A tryptophan on a strand, surrounded by loops rich in glycine and proline, marks this site on an archaeal YbhB/YbcL family Raf kinase inhibitor-like protein. The binder is an antibody Fv. Every structure and binding outcome here is a computational prediction, not a measured result.

Target: MKLEAPDLADKSGFMKKEYTVDGADVSPELTWSDVPAGTKSFALWVHDPDAPDPKKPLRDWKHWIIVNIPATARKIPKGGTIGEEIPNDGGGKEYGGPSPPIGVHRYFFKLYALNVDKLAGVTKDTFMKKVEPYKIAEAEIMAKYGRK

Starting binder: VH: EVKLHQSGAELVNPGASVKISCKAPGYGFGNPILEWVKQRPGHGLEWIGEIHPGFGYTNYNEKFKDKATFTADTSSNTAYMQLSSLTSDDSAVYYCAKRGRSYWGQGTTVTVSS VL: DIELTQSPSSMYASLGERVTITCKASQDIDNDVNWFQQKPGKSPKTLIYHTDNLLDGVPSRFSGSGSGQDYSLIISSLEFEDMGIYYCLQNEDLPLTFGGGTKLELK

In silico complex, binder last:
């Protein structure tokens, strides 16, 4: 399975400001392919393991969490949603772009193909526990962002 | 449009302190970083600094490090800036803003009497 | 600290005129310039981020340009509602710093 976000980052791997709080703060377009047979849904999360300081990380910050993406889906459009967004660390359900207070952080976009059509009762703290039993494939992209 | 709500105008004596509040109504801050900006007539805009409410992480402009203190109460979605040892130079409008400055408070006027 | 020098500090312009406001940084700021408009008695409003990206709802007559140390805000055809003060801000290095502002008045 392959996950792509062709407009997410510049040539150096830094996230474009449009997708951060320093710009429009919109979600990037995501596309995926090579989906395994038996896939019944997808789950996605966007997370930063380097918060607040990559030299002394304290928490894995959840920027966006989506479950129950339809098995037929191959794209999340820019600024759009699909599936079921759940509350994240930004105080709501919507994509919250990077705003690292210190240093350069890594922002991982990770997609899971699942052999179940629906997950129930998923929270930001139970996401991996709920996903892992049904995972049949995964794909990941990473972009950096931060103050210089 | 989501707007930040700031506490009302303050008339204070020299040497006193004032605490300005900034509340994100509804869904909370949404963005983990809140910024504070000073505006004096004829002096433009000055960045005072910022706070990450979730970690209490602060960055102060060195010019204001002995003047301003940032705190936050995440249970009430309210950030605070305390200004201490007030002088006439502290008479200004103070704004809070979400990082990226797409959402600003309405401003809080502080007047230090002579 | 990175200094931003805005020019002019104030100006008068006619309706329909092309207006250019400049912002010069004391060092290379890697296009990390924002532009703000402030109308009398109101909070600042972001127009442009990262040199040339317009925020939603900002009229297309506004544009930005520049690189390195030299940046500009352009209003292609001035309208009555464009009166106010314009500020640049650099977001490349802490402390964040604003230009001194440009007061734009209609003739």
């Amino acid at each position: 399975m392959k996950l792509e976000a062709p407009d997410l980052a510049d040539k150096s791997g830094f996230m474009k400001k449009e997708y951060t709080v320093d710009g429009a703060d919109v979600s990037p377009e995501l596309t995926w392919s090579d989906v395994p047979a038996g896939t019944k849904s997808f789950a996605l999360w966007v997370h930063d393991p380097d918060a607040p300081d990559p030299k002394k990380p304290l928490r894995d910050w959840k920027h966006w969490i989506i479950v129950n993406i339809p098995a037929t889906a191959r794209k999340i459009p820019k600024g759009g949603t699909i599936g079921e967004e759940i509350p994240n660390d930004g105080g709501g359900k919507e994509y919250g772009g990077p705003s690292p207070p210190i240093g350069v952080h890594r922002y991982f976009f990770k997609l899971y193909a699942l052999n179940v059509d629906k997950l129930a009762g998923v929270t930001k703290d139970t996401f991996m526990k709920k996903v892992e039993p049904y995972k049949i494939a995964e794909a990941e992209i990473m972009a950096k962002y931060g103050r210089k | 449009e989501v707007k930040l709500h700031q506490s009302g105008a303050e008339l204070v004596n020299p040497g006193a302190s004032v605490k300005i509040s900034c509340k994100a109504p509804g869904y909370g801050f949404g963005n983990p970083i809140l910024e504070w900006v000073k505006q004096r007539p004829g002096h433009g805009l000055e960045w005072i600094g910022e706070i990450h409410p979730g970690f209490g992480y602060t960055n102060y402009n060195e010019k204001f490090k002995d003047k301003a203190t940032f705190t936050a109460d995440t249970s009430s979605n309210t950030a605070y800036m305390q200004l201490s040892s007030l002088t006439s130079d502290d008479s200004a409008v103070y704004y809070c803003a979400k990082r990226g400055r797409s959402y600003w408070g309405q401003g809080t006027t502080v007047t230090v009497s002579s | 600290d990175i200094e931003l020098t805005q020019s002019p500090s104030s100006m008068y312009a006619s309706l329909g005129e092309r207006v250019t406001i400049t912002c010069k940084a004391s060092q290379d700021i890697d296009n990390d310039v924002n532009w703000f408009q402030q109308k009398p008695g109101k909070s600042p409003k972001t127009l442009i981020y990262h040199t040339d990206n317009l925020l939603d709802g900002v009229p297309s007559r506004f544009s930005g340009s520049g690189s390195g140390q030299d940046y500009s805000l352009i209003i292609s055809s001035l309208e009555f509602e464009d009166m106010g003060i314009y500020y640049c801000l650099q977001n490349e290095d802490l402390p964040l710093t604003f230009g001194g502002g440009t007061k734009l008045e209609l003739k």

Numbering runs sequentially along each chain. Binder residues carry VH or VL, and unlabelled residues are the target's. Each candidate is made from, and compared with, the best design so far, the incumbent.

We begin with VH p.Arg99Asp + VL p.Asp32Glu. VH Arg99 forms a salt bridge with Asp22 and contacts Val21, Ser99 and Pro100, while VL Asp32 pairs with Lys17. In the model, these substitutions hurt binding badly. No reliable pose emerges, plausibly because an acid now faces Asp22, though neither change is tested alone.

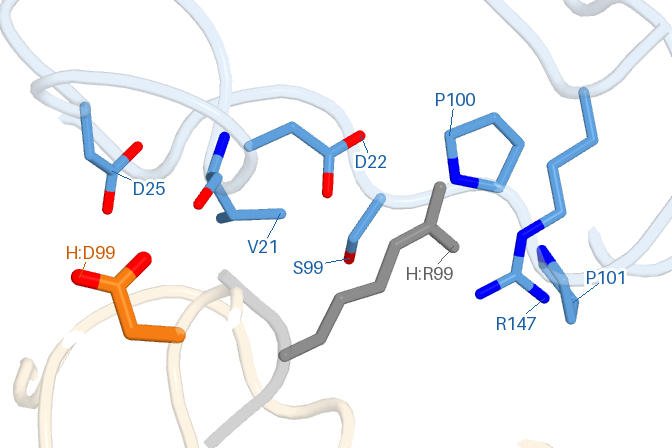
VH p.Arg99Asp overlaid on the earlier pose near Asp22 and Arg147, with the old side chain gray, the new orange and the target blue. Throughout, dashed lines are the polar contacts of just the one model drawn; the discussion ignores those that don't recur across predictions.

In VH p.Gly28Asn + VL p.Asp93Glu, neither original residue has a steady target contact. The predicted hold is tighter, and this candidate becomes the incumbent. VH Asn28 lies against Gly90 and Gly92, hydrogen-bonding to the latter's backbone. Nearby, VH Phe29 gains a backbone bond to Gly90, and VH Asn31 bonds to Trp61 and His63. VL Glu93 still makes no steady contact, so the asparagine is the likelier contributor.

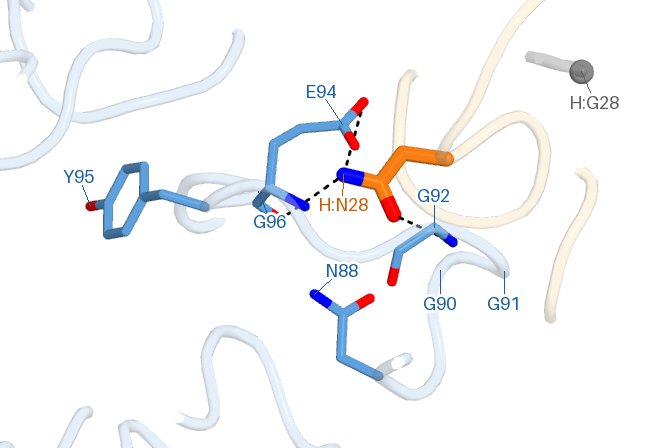
VH p.Gly28Asn beside Gly90 and Gly92.

Consider VH p.His52Tyr + VL p.Leu55Ala. VH His52 rests on Trp61, Ser99 and Pro101 and hydrogen-bonds to Ser99; VL Leu55 has no steady contact. I read the prediction as a large loss for binding. VH Tyr52 bonds to Arg147 but leaves Trp61, and the new bonds of VH Phe29 and VH Asn31 disappear. The larger ring may fit poorly.

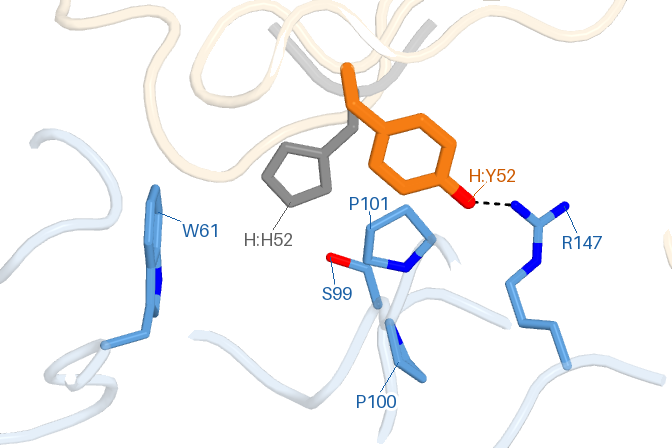
VH p.His52Tyr among Trp61, Ser99, Pro101 and Arg147.

VH p.His52Tyr alone replaces that same histidine. The modelled hold is weaker, though less severely so. The tyrosine keeps only Pro101, and CDR-H1 loses backbone bonds to Gly90. Histidine apparently suits this space better, and VL p.Leu55Ala may have added to the previous loss.

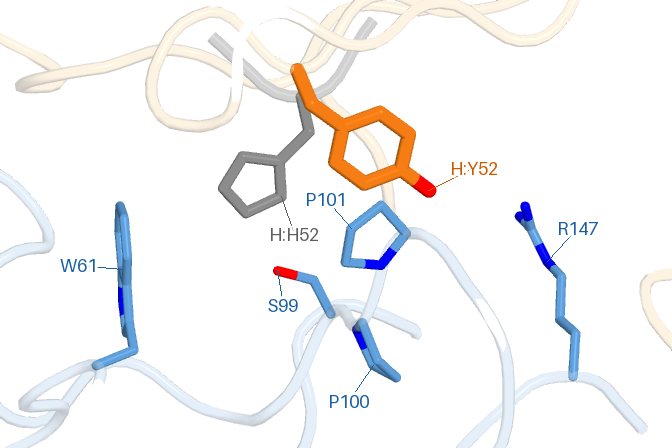
VH p.His52Tyr near Trp61, Ser99 and Pro101.

VH p.Asn28Gln + VH p.Gly100Gln alters the asparagine on Gly90 and Gly92 and a glycine whose backbone bonds to Val21. Together they impair predicted binding. Both glutamines merely graze the target, and both hydrogen bonds go. Each side chain may be too long for a close approach to backbone.

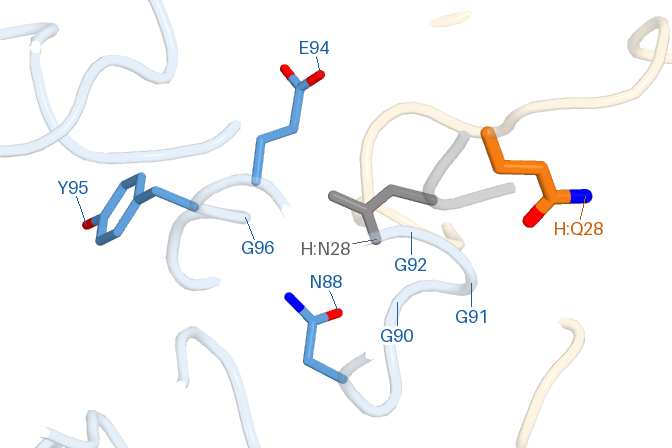
VH p.Asn28Gln beside Gly90, Gly91 and Gly92.

Next is VH p.Tyr27Gly + VL p.Asp32Ser. VH Tyr27 has no steady contact, while VL Asp32 makes the Lys17 salt bridge. The pair sharply reduces predicted affinity. VL Ser32 keeps only a hydrogen bond to Lys17, and VH Asn31 loses His63, although VH Arg101 gains salt bridges to Asp25 and Glu94. The lost charge pair or a more flexible CDR-H1 could be responsible.

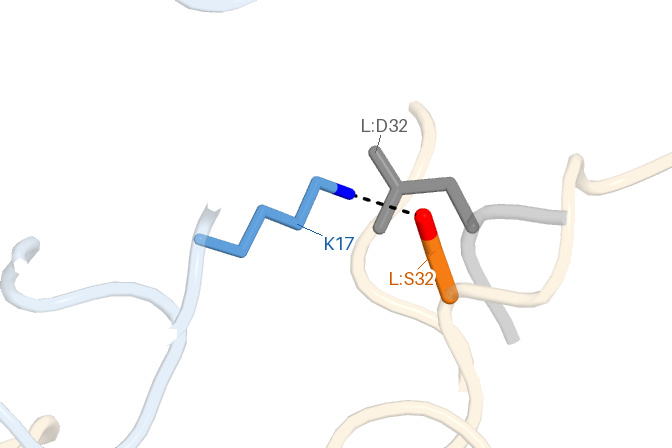
VL p.Asp32Ser facing Lys17.

VH p.Asn28Leu + VH p.Ile33Phe replaces the asparagine bonded to Gly92 and an isoleucine that brushes Val21 and Ser99. Evaluated in the model, the pair hurts binding greatly. VH Phe33 reaches Pro101 and Arg147, but VH Leu28 scarcely meets Gly90, and the neighbouring backbone bonds to Gly90 vanish. Leucine's side chain cannot hydrogen-bond, which may unseat the loop.

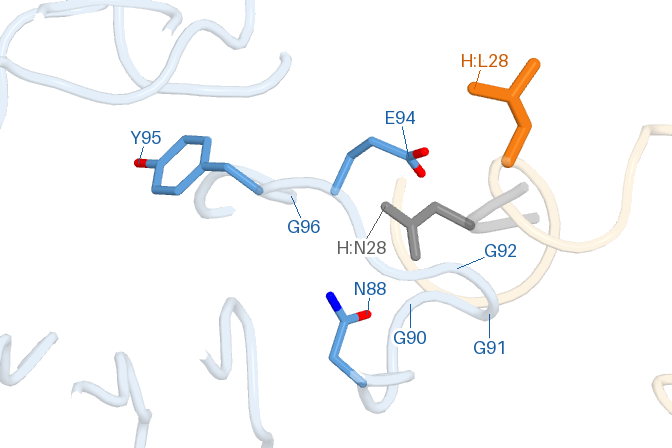
VH p.Asn28Leu beside Gly90 and Gly92.

VL p.Tyr49Arg changes a framework residue lying across Lys17, Glu18, Gly23 and Ala24. The predicted hold is looser. Arginine touches Ala24 and bonds to the Gly23 backbone, but the pose shifts and CDR-H1 loses contacts with Gly90 and Trp61. The broad ring probably helps set the orientation of the Fv.

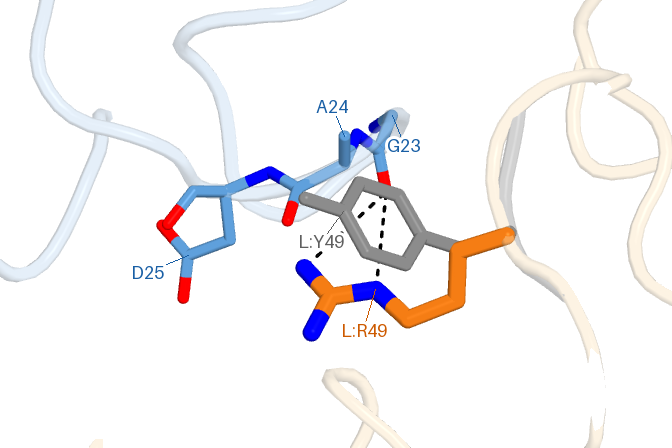
VL p.Tyr49Arg near Gly23, Ala24 and Asp25.

VH p.Gly100Asp + VL p.Tyr49Gly replaces both that ring and the glycine bonded to Val21. As I see the prediction, this is a major loss. The model finds no convincing pose. Removing the ring and placing an acid near Asp22 and Asp25 could each contribute.

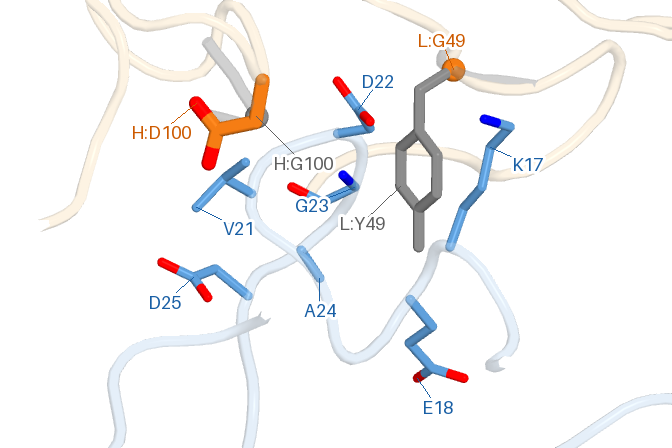
VL p.Tyr49Gly + VH p.Gly100Asp overlaid on the earlier pose near Lys17, Glu18, Asp22 and Asp25.

VH p.Gly100Asp + VL p.Glu92Pro pairs the same change opposite Val21 with one at a glutamate lacking steady contact. In this variant, the computed hold is far weaker. Again no dependable pose appears. The shared aspartate is the natural suspect, through crowding or repulsion, but proline could also distort CDR-L3.

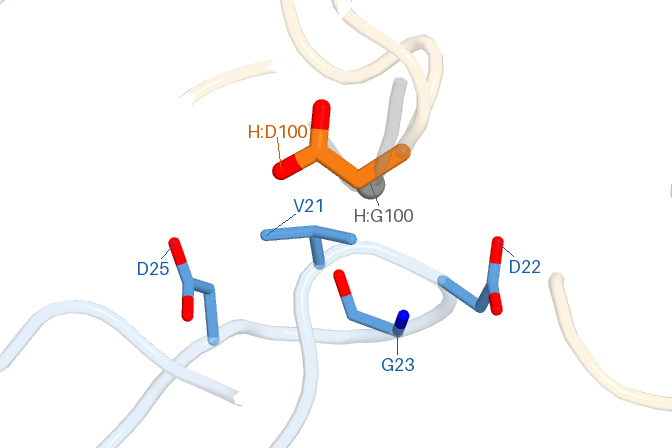
VH p.Gly100Asp overlaid on the earlier pose near Val21, Asp22 and Asp25.

In VH p.Arg101Asn + VL p.Leu94Glu, the arginine skims Gly23, Ala24 and Val26, and the leucine leans on Arg147. The pair has essentially no effect on predicted binding, so the incumbent stays. VH Asn101 packs against Ala24 and VL Glu94 forms a salt bridge with Arg147, while hydrogen bonds to Val21 and Asp22 are lost elsewhere. Gains and losses may cancel.

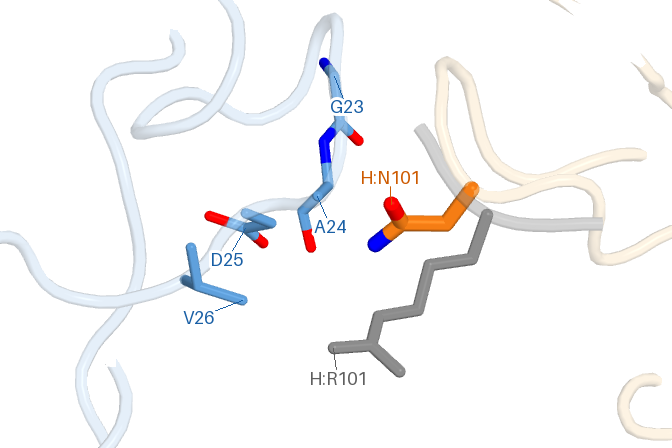
VH p.Arg101Asn near Gly23, Ala24 and Val26.

VL p.Tyr49Leu revisits the ring spanning Lys17, Glu18, Gly23 and Ala24. This substitution greatly reduces predicted affinity. Leucine reaches only Ala24, the pose moves, and CDR-H1 loses its backbone bonds to Gly90. Hydrophobicity alone seems insufficient: like arginine, leucine lacks tyrosine's aromatic ring.

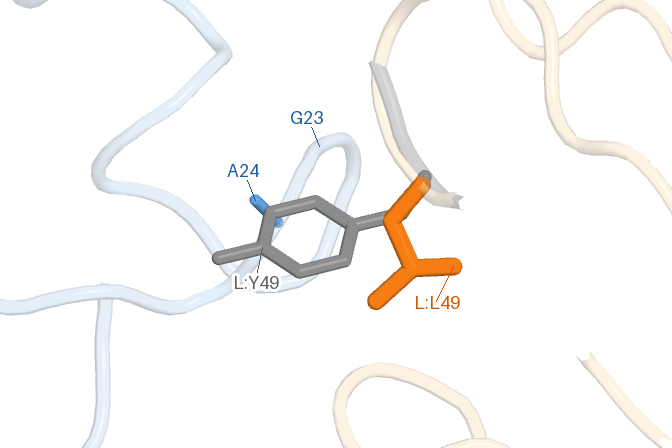
VL p.Tyr49Leu beside Gly23 and Ala24.

Now take VH p.Ile33Phe alone, at the isoleucine lightly touching Val21 and Ser99. In the model, it neither helps nor hurts appreciably, and it is not retained. The ring gains Pro101, perhaps offset by VH Asn31 losing its bonds to His63 and Ser99. The earlier loss with VH p.Asn28Leu therefore probably comes from the leucine or the combination.

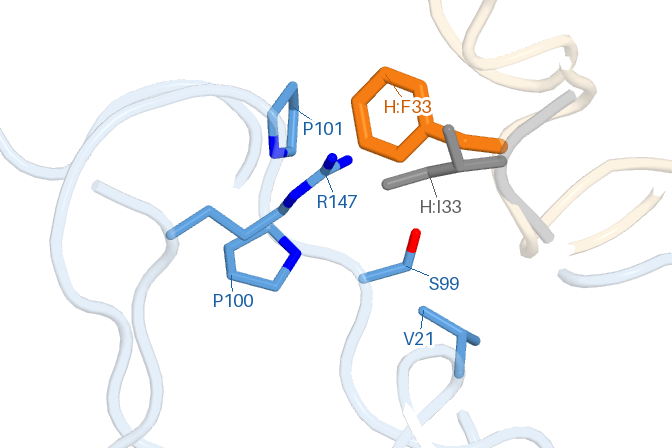
VH p.Ile33Phe near Val21, Ser99 and Pro101.

VH p.Gly30Ala adds a methyl group to a residue whose backbone bonds to Gly90. The predicted hold is tighter, making this the new incumbent. Alanine keeps that bond and packs against Trp61 and Gly90, while hydrogen bonds to Ser99 rearrange. The methyl probably fills a small gap and may steady the loop.

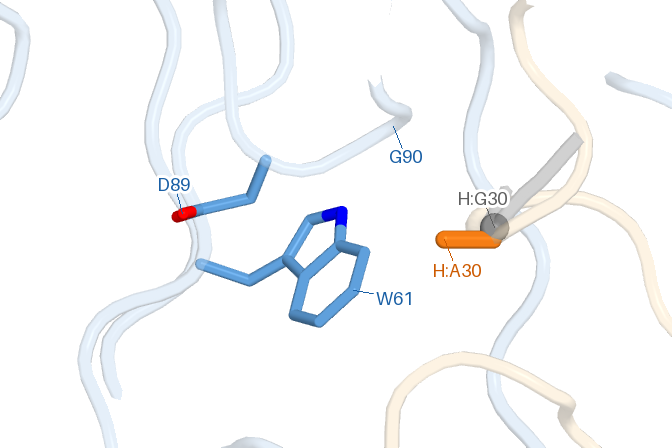
VH p.Gly30Ala beside Trp61 and Gly90.

In VH p.Pro32Ser + VH p.Leu34Ile, the proline just brushes Val21 and Ser99, and the leucine has no steady contact. I read the prediction as a gain, and both substitutions are kept. Neither new residue steadily touches the target, yet VH Asn28 bonds to the Tyr95 backbone and VH Asn31 regains Ser99, while VH Glu50 loses its salt bridge to Arg147. Direct contacts do not explain the gain; CDR-H1 may settle into a better shape.

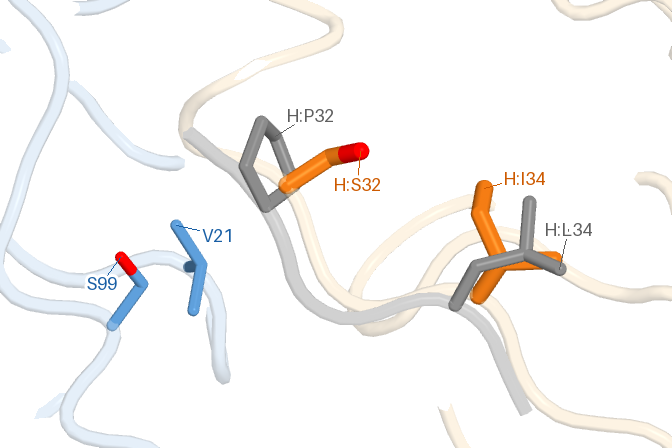
VH p.Pro32Ser + VH p.Leu34Ile near Val21 and Ser99.

That candidate is the best overall, with a confidently modelled interface and far better predicted binding than the start. It carries VH p.Gly28Asn + p.Gly30Ala + p.Pro32Ser + p.Leu34Ile and VL p.Asp93Glu.

Final binder: VH: EVKLHQSGAELVNPGASVKISCKAPGYNFANSIIEWVKQRPGHGLEWIGEIHPGFGYTNYNEKFKDKATFTADTSSNTAYMQLSSLTSDDSAVYYCAKRGRSYWGQGTTVTVSS VL: DIELTQSPSSMYASLGERVTITCKASQDIDNDVNWFQQKPGKSPKTLIYHTDNLLDGVPSRFSGSGSGQDYSLIISSLEFEDMGIYYCLQNEELPLTFGGGTKLELK

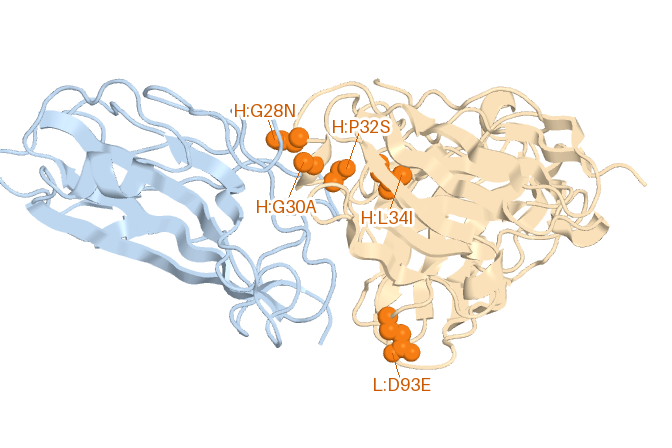
The final complex, with the target pale blue, the binder pale orange and side chains that differ from the start as orange spheres.

For this target, the predictions favor a CDR-H1 fitted closely to the loop around Gly90. That means a short amide at VH 28 to bond with backbone, alanine at VH 30, and VH Asn31 reaching Trp61, His63 and Ser99. They favor histidine at VH 52, against Trp61 and Pro101, and tyrosine at VL 49, over Lys17 and Gly23. VH Phe55 and VH Tyr57 add aromatic packing around Pro52, though neither is varied.

Evidence from paired substitutions also supports keeping VH Arg99 opposite Asp22, VL Asp32 opposite Lys17, and glycine at VH 100. The predictions discourage acids at VH 99 and 100, longer or hydrophobic side chains at VH 28, tyrosine at VH 52, and loss of the ring at VL 49. A new salt bridge or extra packing appears to offer little when it displaces existing hydrogen bonds.